# Mutating a minibinder against the UPF0102 protein CODIS_00140

The target is the UPF0102 protein CODIS_00140 from Gammaproteobacteria.

Target sequence: MIAKHLEYGQQAEQQALDFLQSRGLRLQERNFRCKTGEIDLVMRDAGTLVFVEVRFRQSNDFGRALETVTASKQRKLLATANRYIQMKRIDSACRFDIVALNGSGSTPMEWIKNAIQIAW

Starting minibinder: ERRRRLIRRAIRAFRELARALRDGRIPFPSSAELARFFGISEPEAEEMLAVFREILRDFEVDPIENPFGNPTVPPNIMEAALNLYERELRQ

Folding the sequences together gives this model.
């Protein structure tokens, strides 16, 4: 059970990366970690730095799993993104995106740009 | 209560500031510059700045040191933290 969920998460992250790259974004860093948390993907959309949270939606459990990103998760993402910007001395604009996938290859990915301002 | 009103006032003001800062790589304004931007006294600006810094500490968002002005925060991080904090107050 747990191992199967880990496999879907690794596949979902790779699928999200491939999708974002096909849309013209460039990968900056993958699985950045610091004491405040982690960031799944750090991408560039032209001059904008994009912090991406990848979500795997389980089709029968919650309906719209994308809407369940908790305040605690968002807090950790903000602190970790700020740390990344500081450590890398980034001086460009940034944003936070969510890419949500389900286990089906036939269901399209849901990409929400500026998710912190919109989704919650 | 008076503190809740101050917090909501600070959130609105600093969200507006974040939007104004988004285009530039300028240092975070001084209390005097904030006072001019918000149309208030410097003591009032310092009070609102203190509330803003408490919000950032609550999110563990450390300001970036700036040798030519007040410590800075990336405007999009600033706006996101203020938005999330405001939503939490409504709960």
């Amino acid at each position: 059970m747990i191992a199967k969920h880990l496999e879907y998460g690794q596949q979902a992250e790779q699928q999200a990366l491939d999708f974002l790259q096909s849309r013209g974004l460039r990968l900056q860093e993958r699985n950045f970690r610091c004491k405040t948390g982690e960031i799944d993907l750090v991408m560039r959309d032209a001059g904008t730095l994009v912090f991406v949270e990848v979500r795997f939606r389980q089709s029968n459990d919650f309906g719209r799993a994308l809407e369940t990103v908790t305040a605690s998760k968002q807090r950790k993402l903000l602190a970790t993104a700020n740390r990344y910007i500081q450590m890398k001395r980034i001086d460009s604009a940034c944003r936070f995106d969510i890419v949500a996938l389900n286990g089906s290859g036939s269901t399209p990915m849901e990409w929400i740009k500026n998710a912190i301002q919109i989704a919650w | 209560e008076r503190r809740r009103r101050l917090i909501r006032r600070a959130i609105r003001a600093f969200r507006e500031l974040a939007r104004a800062l988004r285009d530039g790589r300028i240092p975070f304004p001084s209390s005097a510059e904030l006072a001019r931007f918000f149309g208030i006294s410097e003591p009032e600006a310092e009070e609102m700045l203190a509330v803003f810094r408490e919000i950032l500490r609550d999110f563990e968002v450390d300001p970036i040191e700036n040798p030519f002005g007040n410590p800075t925060v990336p405007p999009n991080i600033m706006e996101a933290a203020l938005n999330l904090y405001e939503r939490e107050l409504r709960q």

All structures and binding changes described here are computed predictions, not laboratory measurements.

## 1. Phe59Tyr/Asp62Glu

Each variant is compared with its parent, the best design so far, initially the starting minibinder. Binder Phe59 packs against target Arg75 and Leu78, while the backbone of binder Asp62 hydrogen-bonds to target Asn82.

In this variant, the predicted interaction is greatly weakened. No reliable pose emerges. Tyrosine's added hydroxyl may fit poorly against the target, but the longer acid at 62 could also be responsible.

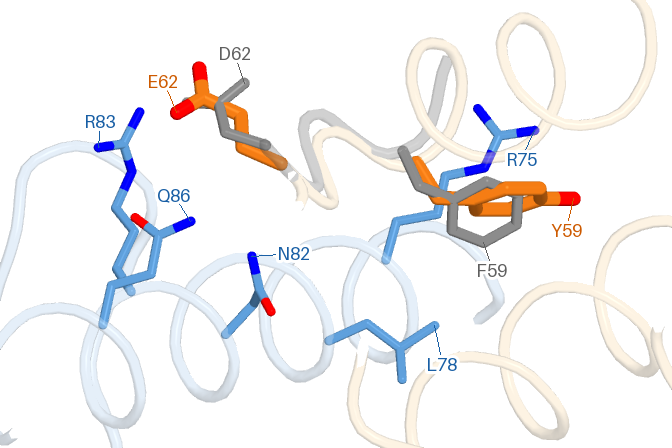
Phe59Tyr/Asp62Glu near target Arg75, Leu78 and Asn82, with old side chains gray, new ones orange and target residues blue. Dashes in these pictures mark polar contacts in a single prediction; a bond that most other predictions lack is treated as absent in the text.

## 2. Ile26Arg/Asn83Ser/Arg87Gln

Binder Ile26 has no consistent target contact, and Asn83 grazes target Gln117. Binder Arg87 hydrogen-bonds to target Gln74 and the backbone of Trp120, and also packs against that tryptophan.

All told, the variant is predicted to bind more weakly. Arg26 makes no lasting contact, Ser83 packs on target Trp120, and Gln87 bonds only to the backbone of target Ala119. Binder Asp62 also loses its hydrogen bond. Glutamine probably cannot bridge the sites that the longer arginine reaches.

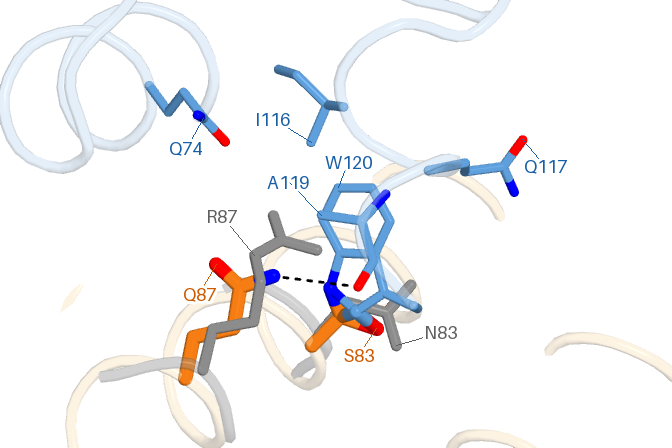
Arg87Gln/Asn83Ser with target Gln74, Gln117, Ala119 and Trp120.

## 3. Arg22Leu/Glu79Lys/Asn83Leu

Binder Arg22 has no steady contact with the target, while Glu79 and Asn83, in helix 4, only brush target Gln117.

Next to the parent, the variant is expected to bind far worse. Its placement is uncertain, and such light contacts do not explain the loss.

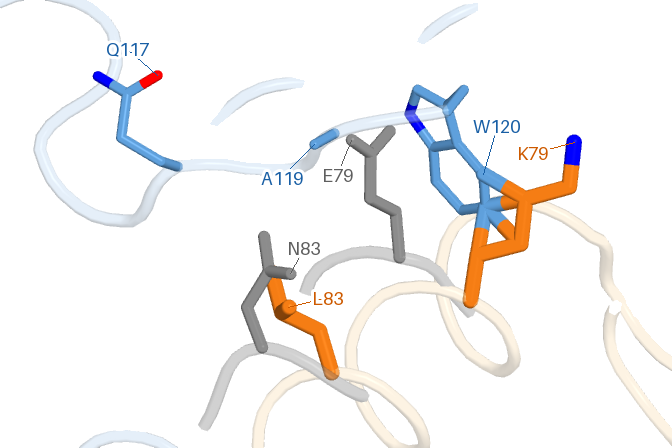
Asn83Leu/Glu79Lys with target Gln117, Ala119 and Trp120.

## 4. Ile77Gln/Ala81Ile/Arg87His

All three mutations lie in binder helix 4. Ile77 packs on target Asn82, Ile85, Cys94 and Phe96, Ala81 grazes target Leu78, and Arg87 links target Gln74 and Trp120.

Here the modelled interaction is severely weakened, with no dependable pose. Placing a polar amide against a largely hydrophobic patch is a plausible cause, although Ile77Gln is not tested alone.

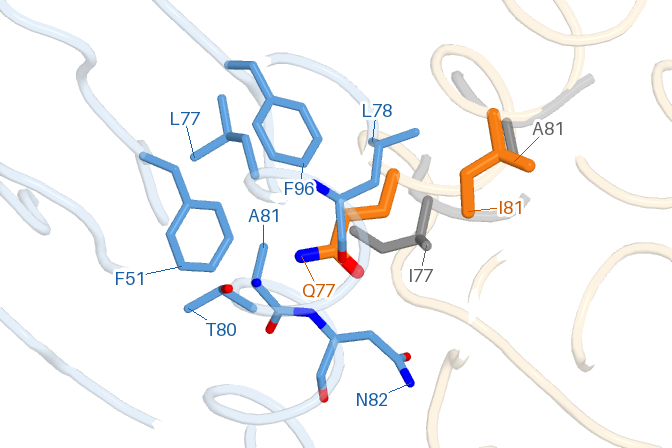
Ile77Gln/Ala81Ile laid onto the parent's pose, with target Leu78, Ala81, Asn82 and Phe96.

## 5. Pro74Gly/Leu84Phe/Glu88Ser

Binder Pro74, in a loop, rests on target Ile85. In helix 4, Leu84 packs against target Ala71, Gln74 and Arg75, and Glu88 forms a salt bridge with that arginine.

Overall, the variant is predicted to bind much more weakly, and it has no convincing pose. Glycine may loosen the loop and phenylalanine may crowd the target helix, while serine gives up the charge pair.

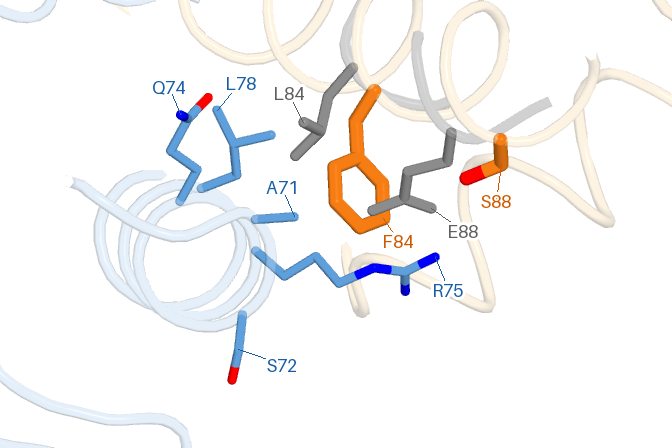
Leu84Phe/Glu88Ser laid onto the parent's pose, with target Ala71, Gln74 and Arg75.

## 6. Phe59Tyr/Asn76Lys/Glu88His

Binder Asn76 packs on target Cys94 and hydrogen-bonds to its backbone. Binder Phe59 lies against target Arg75 and Leu78, and Glu88 pairs with Arg75.

Compared with the parent, predicted binding is far worse. The complex cannot be modelled reliably. Lysine may be too long to reproduce asparagine's backbone bond, and this second loss involving Tyr59 adds suspicion there.

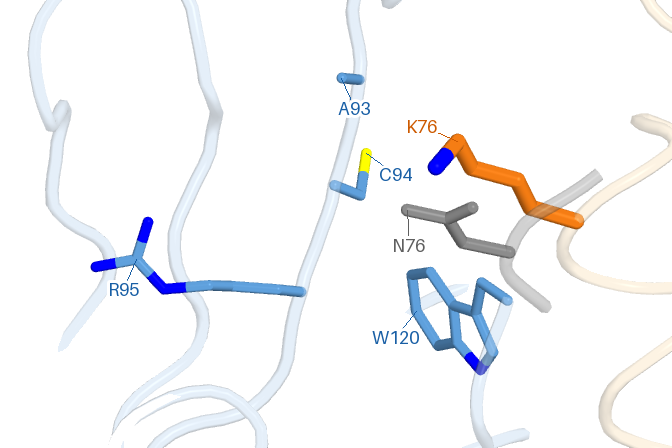
Asn76Lys with target Ala93, Cys94 and Arg95.

## 7. Phe59Gln/Glu88Gln

Both binder residues meet target Arg75, Phe59 by packing and Glu88 by charge. Phe59 also covers target Leu78.

In the double mutant, the computed interaction is greatly weakened, leaving no trustworthy pose. Glutamine offers neither a flat hydrophobic face nor a negative charge, so either mutation could contribute.

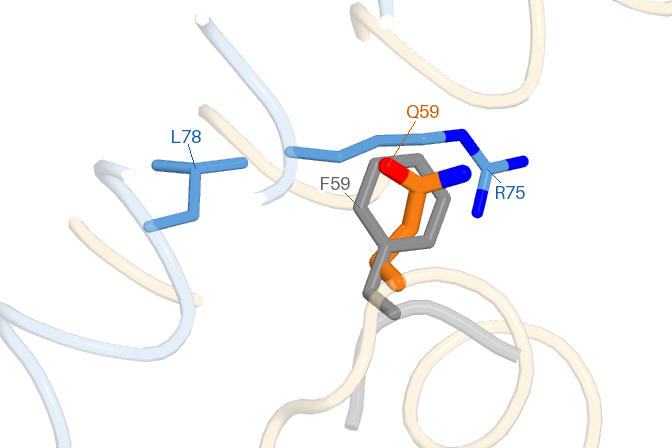
Phe59Gln laid onto the parent's pose, with target Arg75 and Leu78.

## 8. Pro74Ile/Glu79Leu/Glu88Asp

Binder Pro74 contacts target Ile85, Glu79 skims target Gln117, and Glu88 makes its salt bridge to target Arg75.

Taken together, the mutations are predicted to make binding much weaker. No clear pose results. Aspartate keeps the charge with less reach, but a branched isoleucine in the loop or the lost acid at 79 could matter as much.

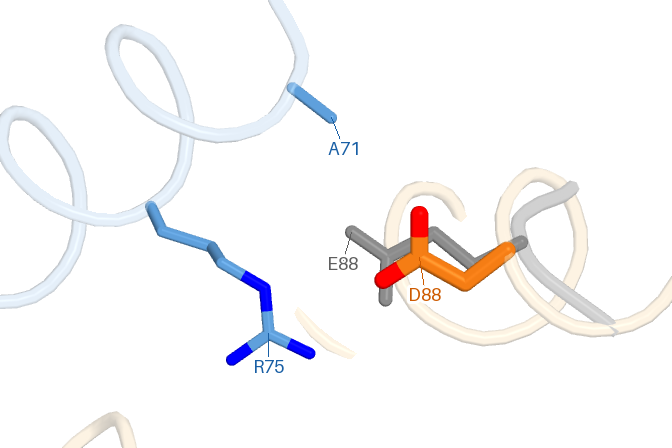
Glu88Asp laid onto the parent's pose, with target Ala71 and Arg75.

## 9. Asp58Trp/Glu60Lys/Glu88Gln

Binder Asp58, in helix 3, holds target Arg75 through a salt bridge and a backbone hydrogen bond. Binder Glu88 pairs with the same arginine, and Glu60 grazes target Thr36 and Ala79.

Against the parent, the variant is expected to bind far worse. It adopts a different pose, with Trp58 packing and backbone-bonding to target Gln117, Lys60 brushing target Ala71 and Ile116, and Gln88 bonding to the target's Cys94 backbone. Removing both acids around Arg75 probably takes away an anchor that orients the binder.

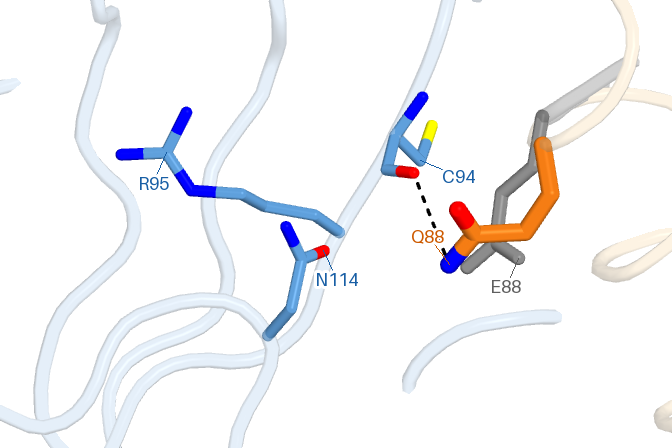
Glu88Gln with the parent laid onto the new pose, beside target Cys94, Arg95 and Asn114.

## 10. Phe28Trp/Val61Ile/Asn83Ser

Binder Val61, in the loop after helix 3, packs on target Leu78 and Asn82. Binder Phe28 has no steady contact, and Asn83 lightly touches target Gln117.

In this variant, the predicted interaction is strengthened, and it becomes the parent. Ile61 packs on target Ala79 and Asn82, while Trp28 and Ser83 make no lasting contacts. Isoleucine's extra carbon may fit the target helix better, though indirect effects of the other mutations remain possible.

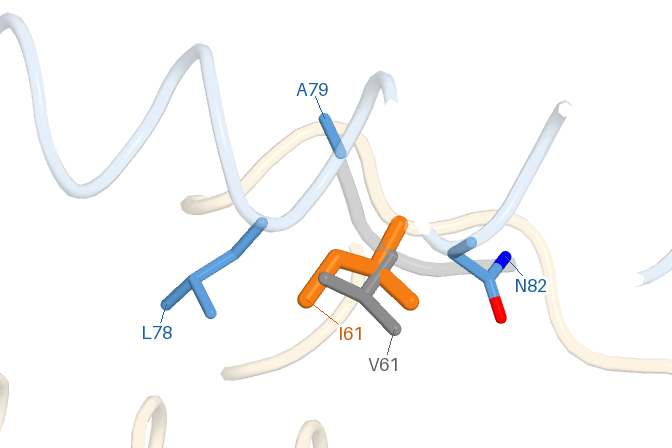
Val61Ile with target Leu78, Ala79 and Asn82.

## 11. Val73Met/Ile77Leu/Leu84Ala

In the new parent, binder Val73 grazes target Asn82, and Leu84 packs on target Ala71. Binder Ile77 sits against target Leu78, Ala81, Asn82, Cys94 and Phe96.

All told, the variant is predicted to bind much more weakly. Met73 still only grazes the target, Leu77 trades target Leu78 for Ile85, and Ala84 merely brushes target Gln74 and Leu78. Binder Asp62 loses its bond to target Asn82, and binder Ala80 no longer packs on Leu78. Alanine may be too small at 84, and leucine's different branching may shift the helix.

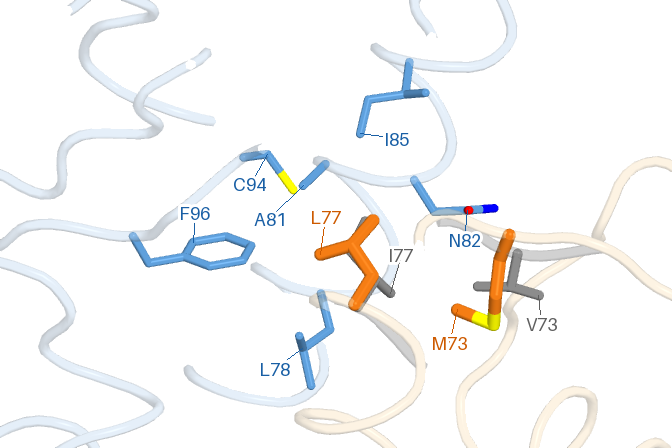
Ile77Leu/Val73Met with target Leu78, Asn82, Ile85 and Phe96.

## 12. Asp58Ser/Ile61Val/Arg87Glu

Binder Asp58 grips target Arg75, Ile61 packs on target Ala79 and Asn82, and Arg87 lies against target Trp120.

Next to the parent, predicted binding is far worse, with no reliable pose. Valine at 61 is compatible with the starting pose, so the lost charge at 58 and the reversed charge at 87 are likelier causes.

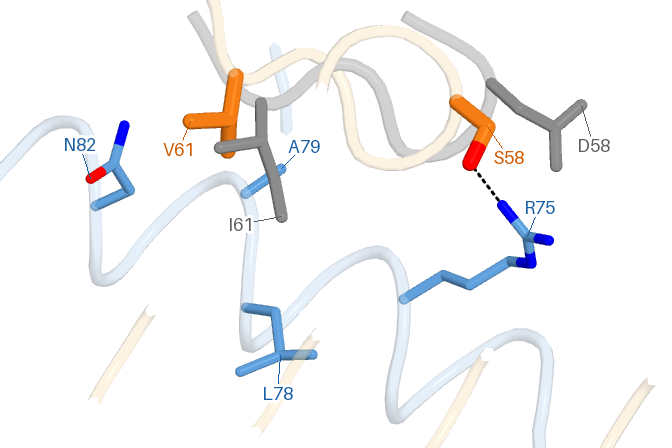
Ile61Val/Asp58Ser with target Arg75, Leu78, Ala79 and Asn82.

## 13. Asp58Asn/Glu60Tyr

Binder Asp58 pairs with target Arg75, whereas Glu60 makes only glancing contact with target Thr36 and Ala79.

Here the modelled interaction is sharply weakened, and the binder's position is uncertain. Asparagine nearly matches aspartate in shape, which suggests that the charge matters, although the bulky Tyr60 may share the blame.

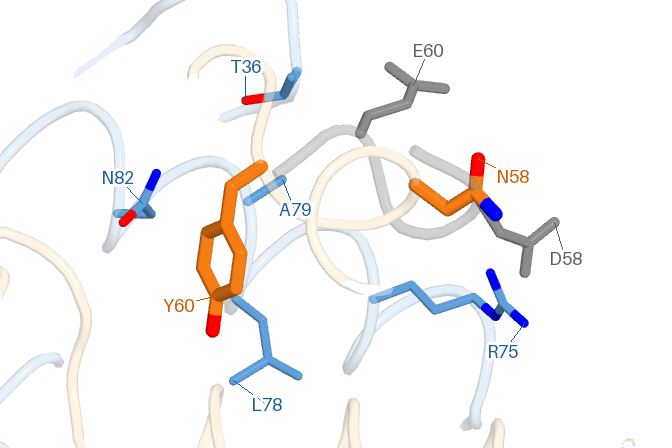
Glu60Tyr/Asp58Asn laid onto the parent's pose, with target Thr36, Arg75 and Ala79.

## 14. Glu60His/Ala80Ser/Tyr85Trp

Binder Ala80 packs on target Leu78 and Trp120. Binder Glu60 skims target Thr36 and Ala79, and Tyr85 skims target Arg75.

Overall, the variant is expected to bind much more weakly. His60 and Trp85 keep the same light contacts. Ser80 stays on target Leu78 and hydrogen-bonds to Gln117 but leaves Trp120. A hydroxyl may be costly in this nonpolar spot, yet the contacts hardly account for so large a drop.

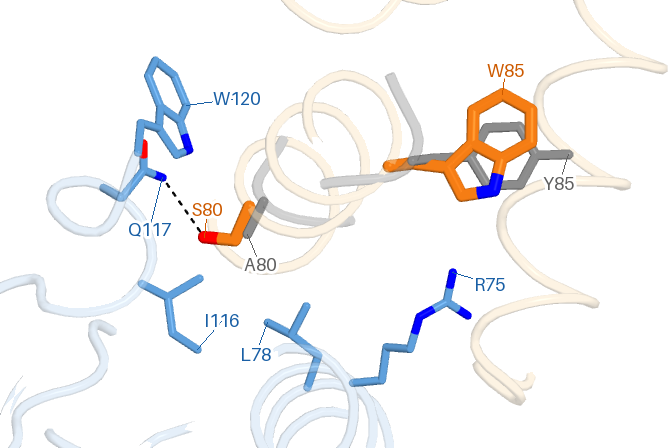
Ala80Ser/Tyr85Trp with target Arg75, Leu78, Gln117 and Trp120.

## 15. Pro27Gln/Leu84Val

Binder Pro27 sits in a loop with no consistent target contact, and Leu84 packs on target Ala71.

Compared with the parent, the variant is predicted to bind better, and both mutations carry forward. Val84 packs on target Gln74, while Gln27 makes no steady contact. Given the losses in variants carrying alanine or phenylalanine at 84, a compact branched side chain may fit best, though Gln27 could help indirectly.

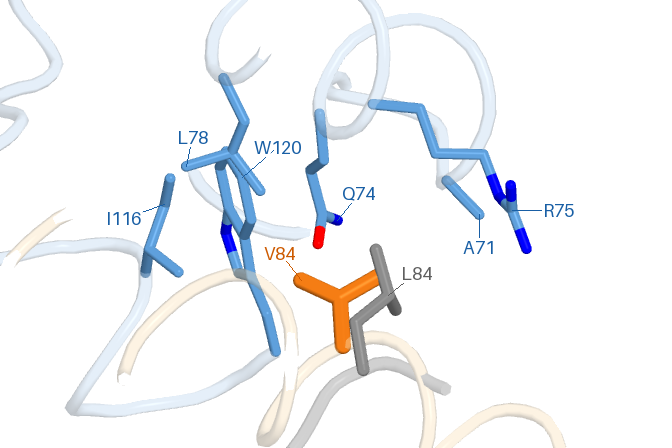
Leu84Val with target Ala71, Gln74, Arg75 and Leu78.

## 16. Pro29Leu/Pro74His/Ala81Val

Binder Pro29 has no steady contact, Pro74 rests on target Ile85, and Ala81 only grazes target Leu78.

In the triple mutant, the computed interaction is strengthened, making it the new parent. His74 keeps target Ile85, adds packing on Ala93 and Cys94, and hydrogen-bonds to the Ser92 backbone. Binder Val81 now packs on target Leu78, Leu29 makes no lasting contact, and Ile77 lets go of target Cys94.

Histidine supplies a ring and a hydrogen-bonding group, which the earlier glycine and isoleucine lack. Valine may fill a small gap, and either or both could explain the gain.

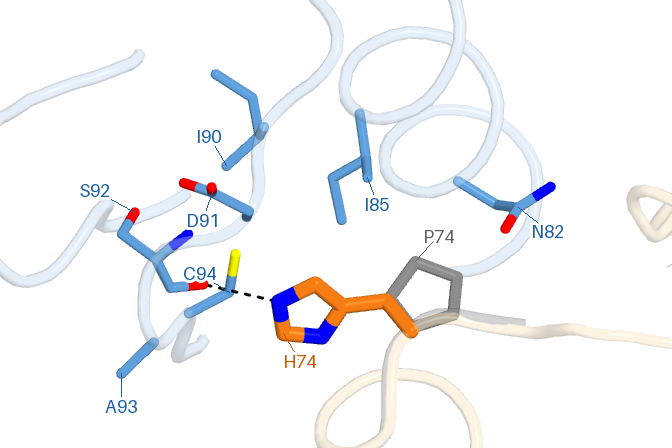
Pro74His with target Ile85, Ser92, Ala93 and Cys94.

## 17. Ile77Phe/Glu88Lys

Binder Ile77 now packs on target Ala81, Asn82, Ile85 and Phe96, while Glu88 still pairs with target Arg75.

Together, these mutations are predicted to make binding much weaker. No credible pose emerges. Phenylalanine may overfill the site at 77, and lysine puts a positive charge beside the target's arginine.

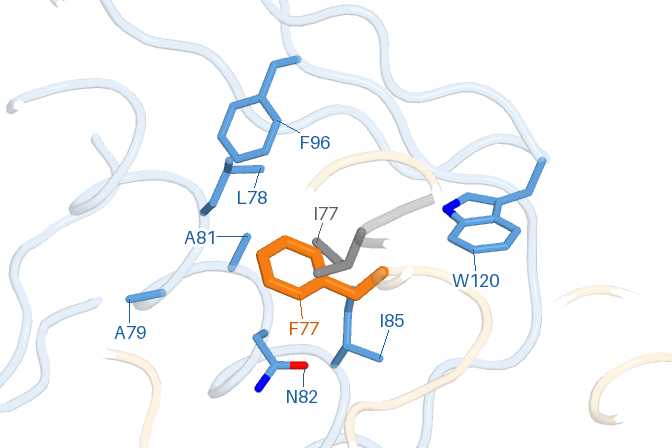
Ile77Phe with target Ala81, Asn82, Ile85 and Phe96.

## 18. Arg22Lys/Ile77Gln/Val84Phe

Binder Arg22 makes no steady contact, Ile77 occupies the patch around target Ile85 and Phe96, and Val84 packs on target Gln74.

Against the parent, the variant is expected to bind far worse, and it lacks a dependable pose. Gln77 and Phe84 each appear in an earlier losing variant, consistent with misplaced polarity at one site and excess bulk at the other.

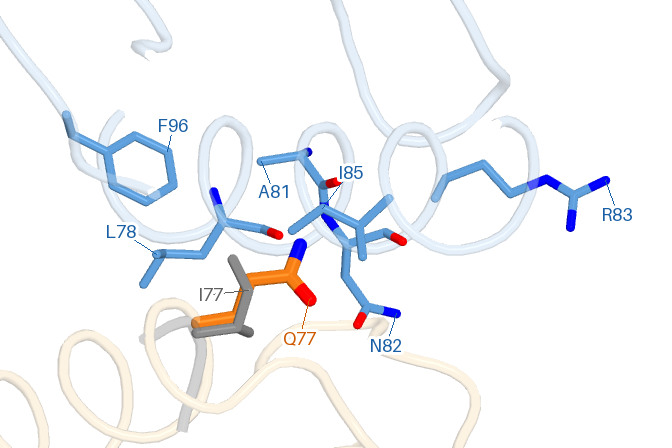
Ile77Gln laid onto the parent's pose, with target Ala81, Asn82, Ile85 and Phe96.

## 19. Ala80Met/Glu88Gly

Binder Ala80 packs on target Leu78, and Glu88 forms its salt bridge with target Arg75.

In this variant, the predicted interaction is roughly preserved, so the parent stays. Met80 reaches target Leu78, Phe96, Ile116 and Gln117, while Gly88 has no steady contact. Binder Ile77 trades target Phe96 for Cys94, and Asp58 loses its backbone bond to target Arg75. Added packing may offset the lost polar contacts. The salt bridge at 88 is evidently dispensable here, so its removal need not explain the earlier losses.

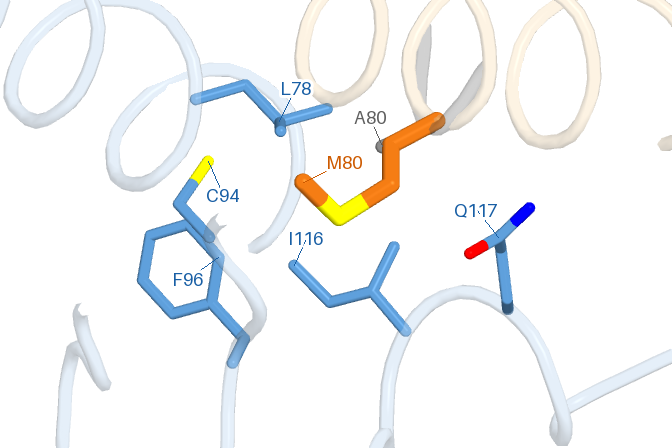
Ala80Met with target Leu78, Phe96, Ile116 and Gln117.

## What the predictions favor

The best design is variant 16, which carries Pro27Gln/Phe28Trp/Pro29Leu/Val61Ile/Pro74His/Ala81Val/Asn83Ser/Leu84Val. It has a confidently modelled interface and is predicted to bind far better than the starting minibinder.

Final sequence: ERRRRLIRRAIRAFRELARALRDGRIQWLSSAELARFFGISEPEAEEMLAVFREILRDFEIDPIENPFGNPTVHPNIMEAVLSVYERELRQ

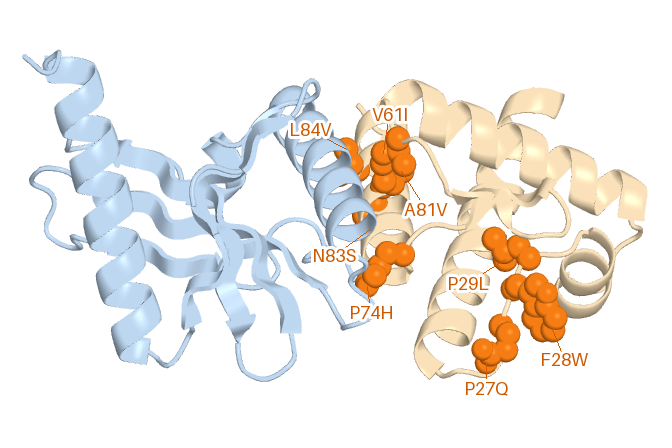
The final complex, with the target pale blue, the binder pale orange and side chains that differ from the start as orange spheres.

The predictions favor close nonpolar packing along the target helix from Gln74 to Gln86. Binder Phe59, Ile61, Ala80 and Val81 surround target Leu78, Ile77 covers target Ile85 and Phe96, and Val84 meets target Gln74. Modest adjustments in size accompany the gains, and position 80 also has room for methionine.

Polar contacts frame this core. The favored arrangement keeps an acid at binder 58 facing target Arg75, with Glu88 as a more expendable second partner. Binder His74 and Asn76 bond to the target backbone at Ser92 and Cys94, and the long Arg87 reaches target Gln74 and the Ile116 backbone.

The changes to avoid are neutralizing Asp58, replacing Phe59 with a more polar residue, putting glutamine or phenylalanine at 77, using phenylalanine or alanine at 84, and shortening Arg87. Because every variant combines mutations, these preferences are inferences, and the binder's loop changes at 27 to 29 may contribute in ways that contacts do not reveal.